Side-chain swaps in a minibinder against MinC

A phenylalanine on a target loop marked one part of the binding site, which also took in strands bearing leucines and a tyrosine, and loops carrying acidic residues. The target was the septum site-determining protein MinC from Amedibacterium intestinale, possibly one domain of it.

Target sequence: MVQLKIKGINGKFHVYMTSSYFEEELNELSTRLKIFTSQQEKMFSAFFHLENAAQKQIQTLFSFCREHEILIEGIDLGNCRNSKTLDIREETLLNGQSYILNEDTLLLGNIEPQAYVCCKGSLYVLGCVEGNIDLYYEDNILCASALCANVRICDSKFQNMTFFSPVKVYYEEVQLKTKSYKEEKLWVSLSQ

Starting minibinder, 81 residues: MSKEFKEFFKKRKVSPKEEKIMEEAMEFILEELLEMLKKKRGASPEELKEREKKLKSLFEKSAPKGLEEMKKRFPERFKKS

A model of the two together, with the target as the first chain:
Amino acid sequence: MVQLKIKGINGKFHVYMTSSYFEEELNELSTRLKIFTSQQEKMFSAFFHLENAAQKQIQTLFSFCREHEILIEGIDLGNCRNSKTLDIREETLLNGQSYILNEDTLLLGNIEPQAYVCCKGSLYVLGCVEGNIDLYYEDNILCASALCANVRICDSKFQNMTFFSPVKVYYEEVQLKTKSYKEEKLWVSLSQ
Amino acid sequence: MSKEFKEFFKKRKVSPKEEKIMEEAMEFILEELLEMLKKKRGASPEELKEREKKLKSLFEKSAPKGLEEMKKRFPERFKKS
Repeated sequence: MVQLKIKGINGKFHVYMTSSYFEEELNELSTRLKIFTSQQEKMFSAFFHLENAAQKQIQTLFSFCREHEILIEGIDLGNCRNSKTLDIREETLLNGQSYILNEDTLLLGNIEPQAYVCCKGSLYVLGCVEGNIDLYYEDNILCASALCANVRICDSKFQNMTFFSPVKVYYEEVQLKTKSYKEEKLWVSLSQ
Repeated sequence: MSKEFKEFFKKRKVSPKEEKIMEEAMEFILEELLEMLKKKRGASPEELKEREKKLKSLFEKSAPKGLEEMKKRFPERFKKS
């Protein structure tokens, strides 16, 4: 049974679609548009929220909306972390440069003090992380061999976060938390 | 790959402590990567073992470069207390 979700939020329609039932949901939308059009003399307009949609499905939505004269007020693709592969980079991210990483990334190199890095996935650095690190989603993590950086994950930020040993930085309860290399060794390293 | 790792250590006269620091970093990062692959991708134990071998090889190739930079940027980790 297909259940197309349409919500009215602040006087605007929000349509939620899934990749799994995409075609069935479009058919249901077509049926509901006939009812809407018969009761209203306005164009149907909506924000579309697409969960895990494939590129072909996004193109299908655009074609569908054009055919049925639907005004697309916006499209929310949801989570950009649908990467199928781990991006592996063998380089150092340099002072004065800005980097945008769109996938979970393994960096085999370092991040310099005046670099700016925005990542829409988790960032794993086998090397020294300095500079400015901005992870987009709350389920993103930063792992580094050593860290001395300004770190943001989602809406939480910590300036000059410093660890001389391997560390994971993650978001929880609207704040940044850390977990360092294994319990006993970590306590000894921190006390030194 | 492994050859490059050994050649770096010989050329740089890497101490046992420096080698341990590199091994700790590789182990920590590898563990987090394998956890992500398991949770995010639903990887089977066989897939995790295969990916672990590949990642270890990449890490061993890259570790010499990371050590040089770590000694430069974070000398406190290499001091004897």

All structures were computed, and each verdict on binding was predicted from a modelled interface, not measured.

The first round swapped alanine 25 to isoleucine in the binder's second helix, and the modelled interface deteriorated. Both side chains rested against target Ser145, so the extra bulk found no new partner. Nearby, target Leu126 exchanged its contact with binder Met26 for one with Ile29. A branched, greasy side chain may have been a poor neighbour for the small polar serine. Alanine stayed.

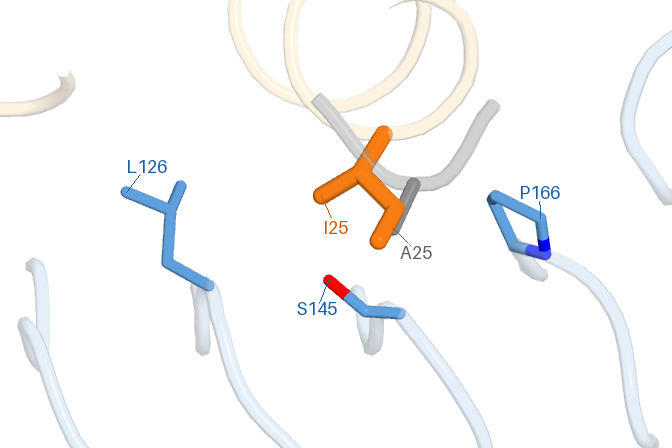
Alanine 25 to isoleucine, with the old side chain in gray, the new one in orange, and target Leu126, Ser145 and Pro166 in blue. Only one of the repeated predictions is pictured each time, with dashes for its possible hydrogen bonds; the text goes by what most predictions agree on, which may be fewer bonds.

Swapping arginine 77 to serine, in the loop after the binder's third helix, scored far below the starting design. Arginine had hydrogen bonded to the backbone of target Ser145 and Phe164 and lain along Phe164 and Ser165. Serine only grazed target Trp187, and the binder shifted, losing even the hydrogen bond from its Arg41 to target Ser83. The long arginine probably helped anchor the pose, and it was kept.

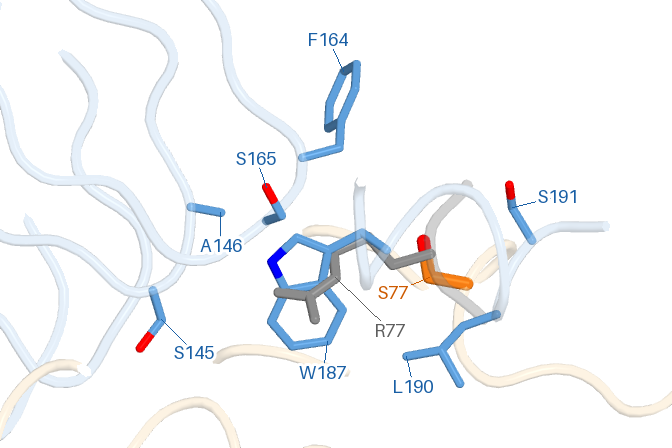
Arginine 77 to serine, shown with target Ser145, Phe164, Ser165 and Trp187.

The next round combined arginine 41 to glutamine, phenylalanine 74 to asparagine and arginine 77 to phenylalanine, with a negative predicted effect. In the second helix, Gln41 bonded to the target backbone at Thr85 instead of Ser83. In the loop, Phe74 had nestled among target Cys128, Ala146, Leu147, Cys148 and Phe164, whereas Asn74 reached only Cys128. Phe77 touched target Ala146 and Phe164 without arginine's hydrogen bonds. The loop losses were a plausible cause, but no swap was isolated, and none was kept.

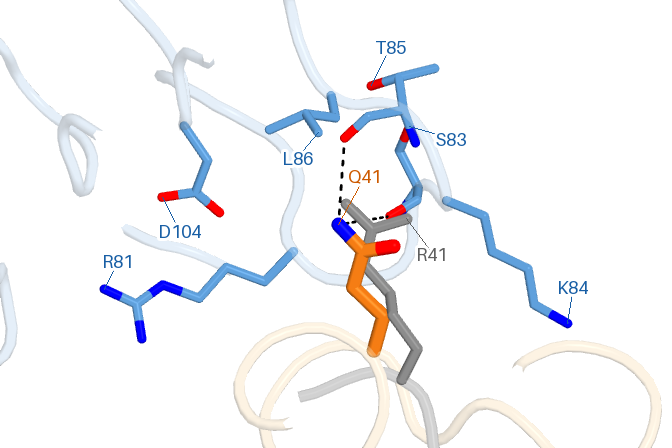
Arginine 41 to glutamine, shown with target Ser83, Lys84 and Thr85.

Glutamate 32 to leucine, in the second helix, was predicted to destabilize the complex. Glutamate had formed a salt bridge with target Lys168 while touching Tyr124 and Cys143. Leucine still met Cys143 and Lys168 but lost the tyrosine and could not pair with the lysine's charge. That pairing likely mattered, and glutamate remained.

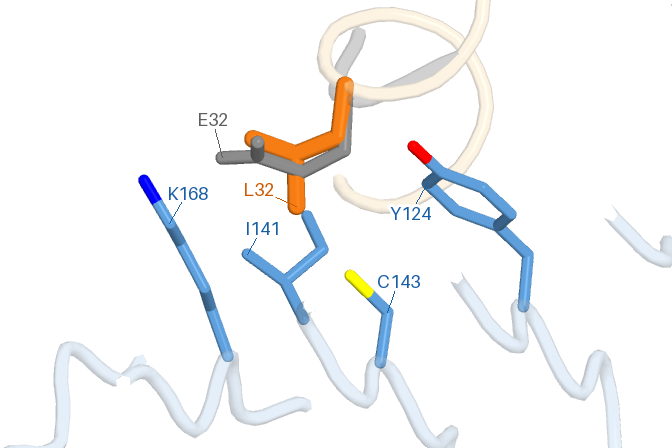
Glutamate 32 to leucine, shown with target Tyr124, Cys143 and Lys168.

With glutamate 32 to lysine, leucine 33 to methionine and arginine 77 to aspartate together, the modelled interface deteriorated sharply. The binder could not be placed reliably, so only the old contacts offered clues. Lys32 would have faced the like charge of target Lys168, Met33 replaced a leucine seated in a hydrophobic patch, and Asp77 lacked arginine's hydrogen-bond donors. Any of these could have contributed, and all were dropped.

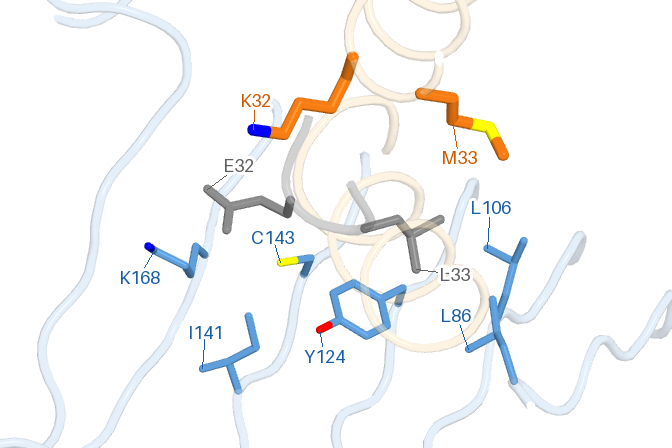
Leucine 33 to methionine and glutamate 32 to lysine, laid onto the earlier design's pose beside target Leu86, Leu106, Tyr124 and Lys168.

Leucine 33 to arginine, tried alone, scored far below the starting design. Leucine had reached from the second helix to target Leu86, Leu106 and Tyr124, while the variant had no trustworthy pose. Burying a charge among those side chains would presumably strip it of water with little in return. Leucine was retained.

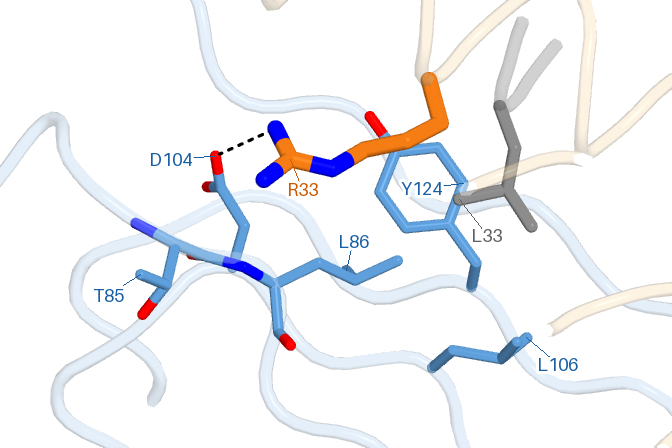
Leucine 33 to arginine, shown with target Leu86, Leu106 and Tyr124.

Arginine 41 to tyrosine improved the modelled interface. Arginine had touched target Lys84 and bonded to the backbone of Ser83. Tyrosine lay along target Lys84, Thr85 and Leu86, and hydrogen bonded to Asp104 and to the backbone of Thr85 and Leu86. A flat ring with a polar tip seemed to suit this loop, offering surface contact and hydrogen bonding together. The variant became the best design so far.

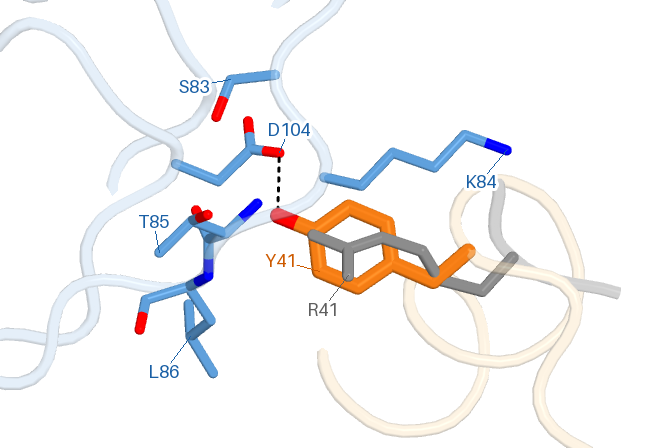
Arginine 41 to tyrosine, shown with target Lys84, Thr85, Leu86 and Asp104.

On that background, isoleucine 29 to asparagine had a strongly negative predicted effect. Isoleucine, a helical turn from binder Leu33, had pressed against target Leu126 and Ala144. With asparagine, no dependable placement emerged. The position probably belonged to the same hydrophobic core, where an amide would struggle to find partners. The swap was discarded.

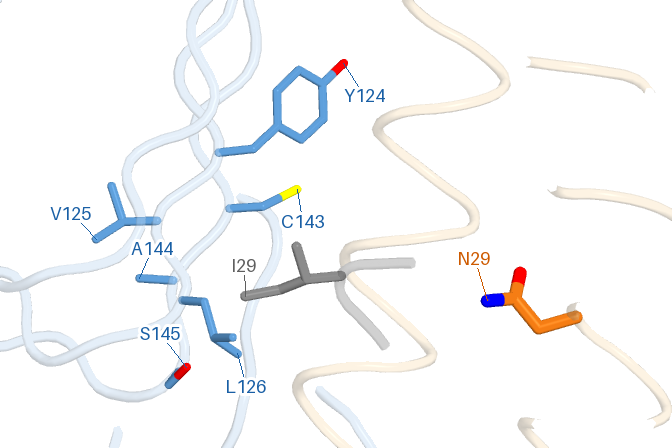
Isoleucine 29 to asparagine, laid onto the earlier design's pose beside target Val125, Leu126, Cys143 and Ala144.

A round combining methionine 22 to tryptophan, serine 62 to histidine and glycine 66 to leucine scored above the best design so far. Met22 and Gly66 had made no lasting target contact, and Ser62 had only brushed target Leu108. From the second helix, Trp22 now met target Leu126, while binder Met26 lost that contact. In the third helix, His62 leaned on target Leu108 and hydrogen bonded to Glu90, and Leu66 covered target Gly109, Leu126 and Gly127. Fuller burial of the target leucines may have helped, though the credit could not be divided. All three swaps were carried forward.

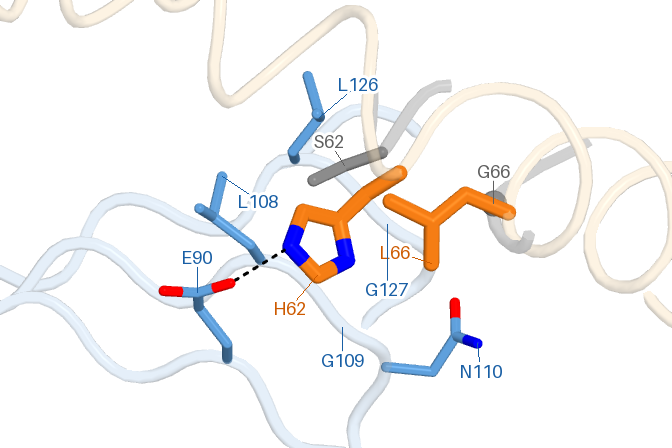
Glycine 66 to leucine and serine 62 to histidine, shown with target Glu90, Leu108, Gly109, Leu126 and Gly127.

When arginine 73 was swapped to tyrosine in the third helix, the modelled interface deteriorated. Arginine had formed salt bridges with target Glu112 and Glu130, which the neutral ring scarcely reached. This acidic spot appeared to prefer a positive charge, and arginine stayed.

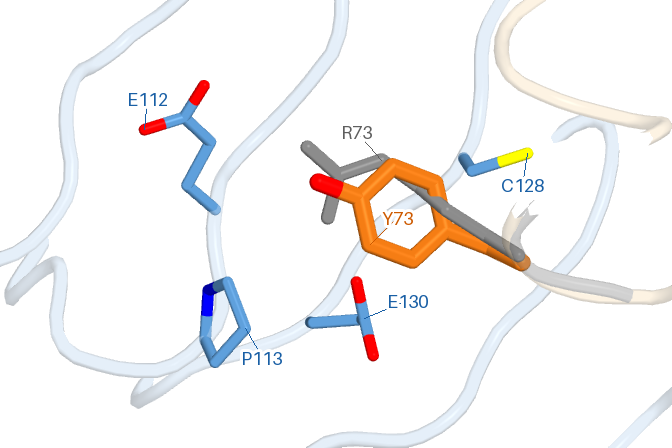
Arginine 73 to tyrosine, shown with target Glu112 and Glu130.

Arginine 73 to lysine scored about level with the best design so far. Lysine held the salt bridge to target Glu130 and gave up the one to Glu112. Set beside the tyrosine result, this suggested that the charge mattered more than arginine's particular shape. The swap was not adopted.

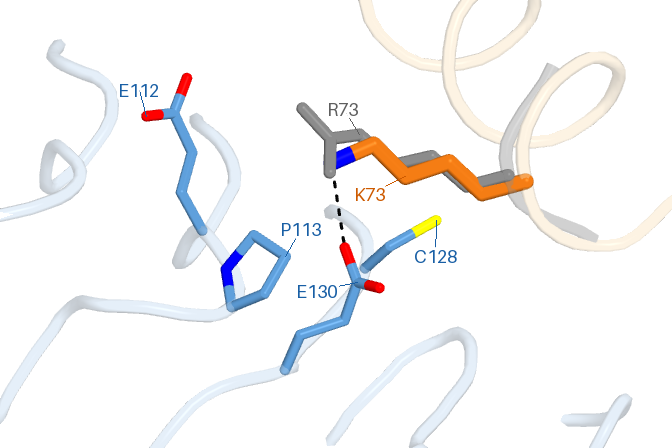
Arginine 73 to lysine, shown with target Glu112 and Glu130.

Phenylalanine 28 to isoleucine, in the second helix, was predicted to destabilize the complex. The ring had spanned target Pro166, Val167, Lys168 and Tyr181, whereas isoleucine reached only Pro166 and Tyr181. Target Tyr181 also gained a hydrogen bond from binder Glu32 and lost touch with Glu24. The smaller side chain probably left too much of this surface uncovered, and phenylalanine was kept.

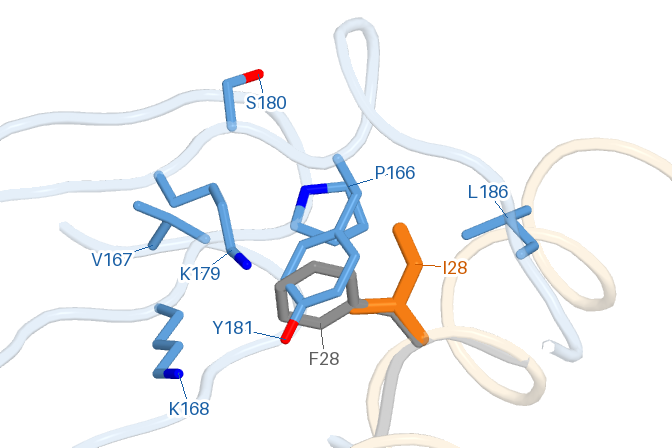
Phenylalanine 28 to isoleucine, shown with target Pro166, Val167, Lys168 and Tyr181.

For alanine 25 to asparagine, the predicted effect was positive. Asparagine sat against target Ser145, as alanine and isoleucine had, and the only new contact lay elsewhere, between binder Arg73 and target Cys128. A polar amide may have suited the serine better, but the contacts did not clearly explain the gain. Asn25 joined the best design so far.

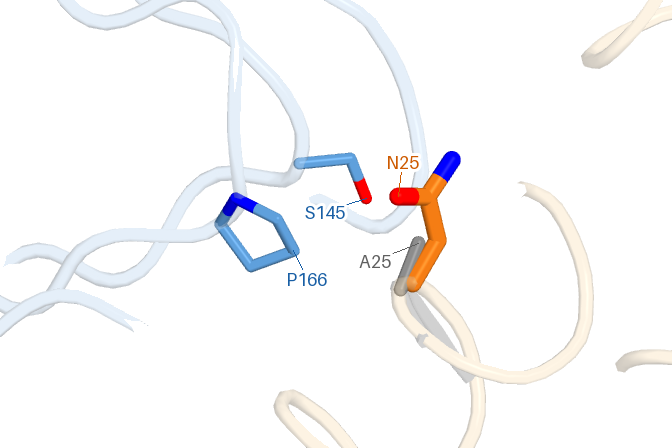
Alanine 25 to asparagine, shown with target Ser145 and Pro166.

Glutamate 35 to leucine, also in the second helix, scored below the best design so far. Neither residue engaged the target consistently, and binder Asn25 even gained a hydrogen bond to target Ser145, so the contacts did not account for the decline. An exposed leucine may have been unfavorable for the binder itself. Glutamate remained.

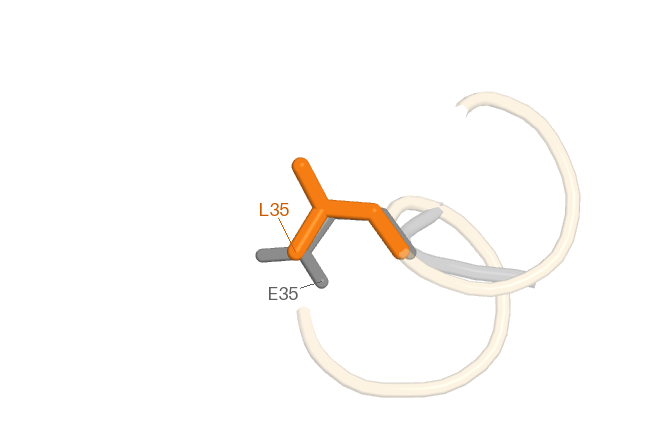
Glutamate 35 to leucine, with no target residue close enough to be drawn.

Glutamate 76 to tyrosine, in the binder's loop, left the modelled interface about as good as before. Either side chain lay against target Phe164. Meanwhile binder Met70 lost touch with target Ser145, and Arg77 lost its bond to the Phe164 backbone. Any benefit from the ring may have been offset by those losses, and the swap was not kept.

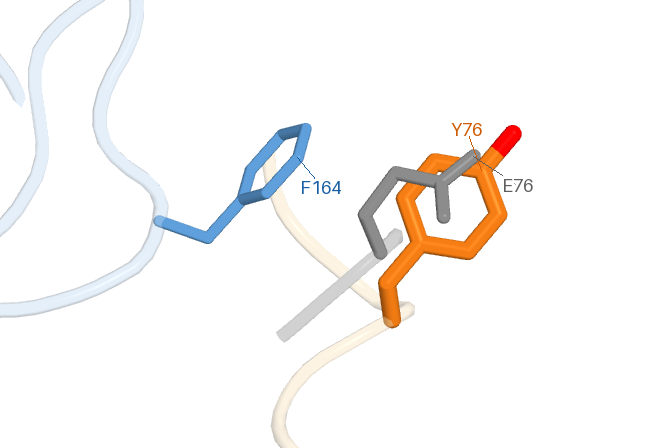
Glutamate 76 to tyrosine, shown with target Phe164.

Together, methionine 26 to tyrosine, phenylalanine 74 to methionine and arginine 77 to serine had a negative predicted effect. Tyr26, in the second helix, lost methionine's faint contact with target Leu126. Met74 kept all the ring's neighbours, and this time Ser77 held the backbone bond to target Phe164, though it lost Ser165. New contacts from binder Asn25 and Arg73 did not rescue the variant. A looser fit of the loop was possible, but no single swap could be blamed, and all were dropped.

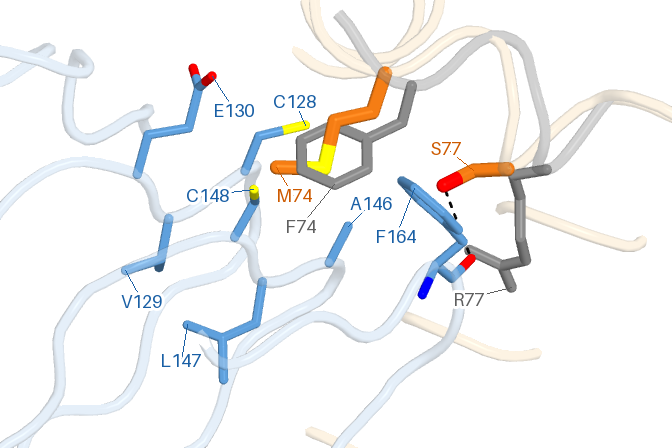
Phenylalanine 74 to methionine and arginine 77 to serine, shown with target Cys128, Ala146, Cys148 and Phe164.

The best design overall carried Trp22, Asn25, Tyr41, His62 and Leu66. It scored far above the start, and its interface was predicted with confidence.

Final sequence: MSKEFKEFFKKRKVSPKEEKIWEENMEFILEELLEMLKKKYGASPEELKEREKKLKSLFEKHAPKLLEEMKKRFPERFKKS

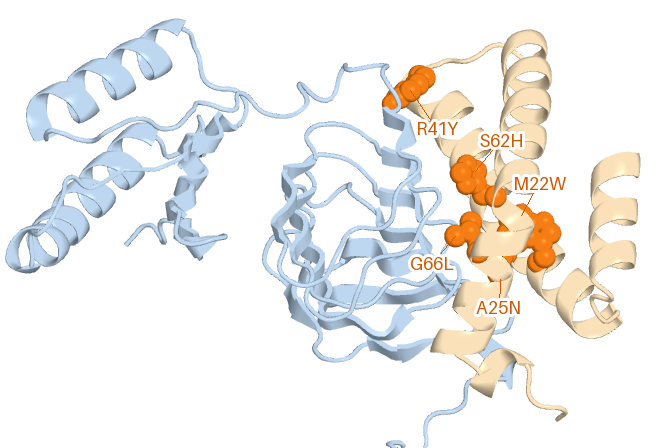
The whole final complex, with the target in pale blue, the binder in pale orange and the side chains that differ from the start as orange spheres.

The predictions favored a hydrophobic centre, with binder Ile29 against target Val125, Leu126, Cys143 and Ala144, binder Leu33 against target Leu86, Leu106 and Tyr124, and a broad ring at position 28 over target Pro166 to Lys168 and Tyr181. Binder Trp22, His62 and Leu66 were favored as a group around target Leu108 and Leu126.

Around that centre, they favored matched polar chemistry: an acid at 32 for target Lys168, arginine or lysine at 73 for target Glu130, tyrosine at 41 for target Asp104 and the nearby loop backbone, and asparagine at 25 beside target Ser145. Near target Phe164 they supported keeping Arg77 and, less certainly, Phe74, which was never changed alone. The swaps most clearly to avoid were a charged or polar residue in the core at 33 or 29, and serine at 77. Removing the charge at 32 or 73, shrinking the side chain at 28, or placing a bulky aliphatic residue at 25 or 35 also carried a predicted cost.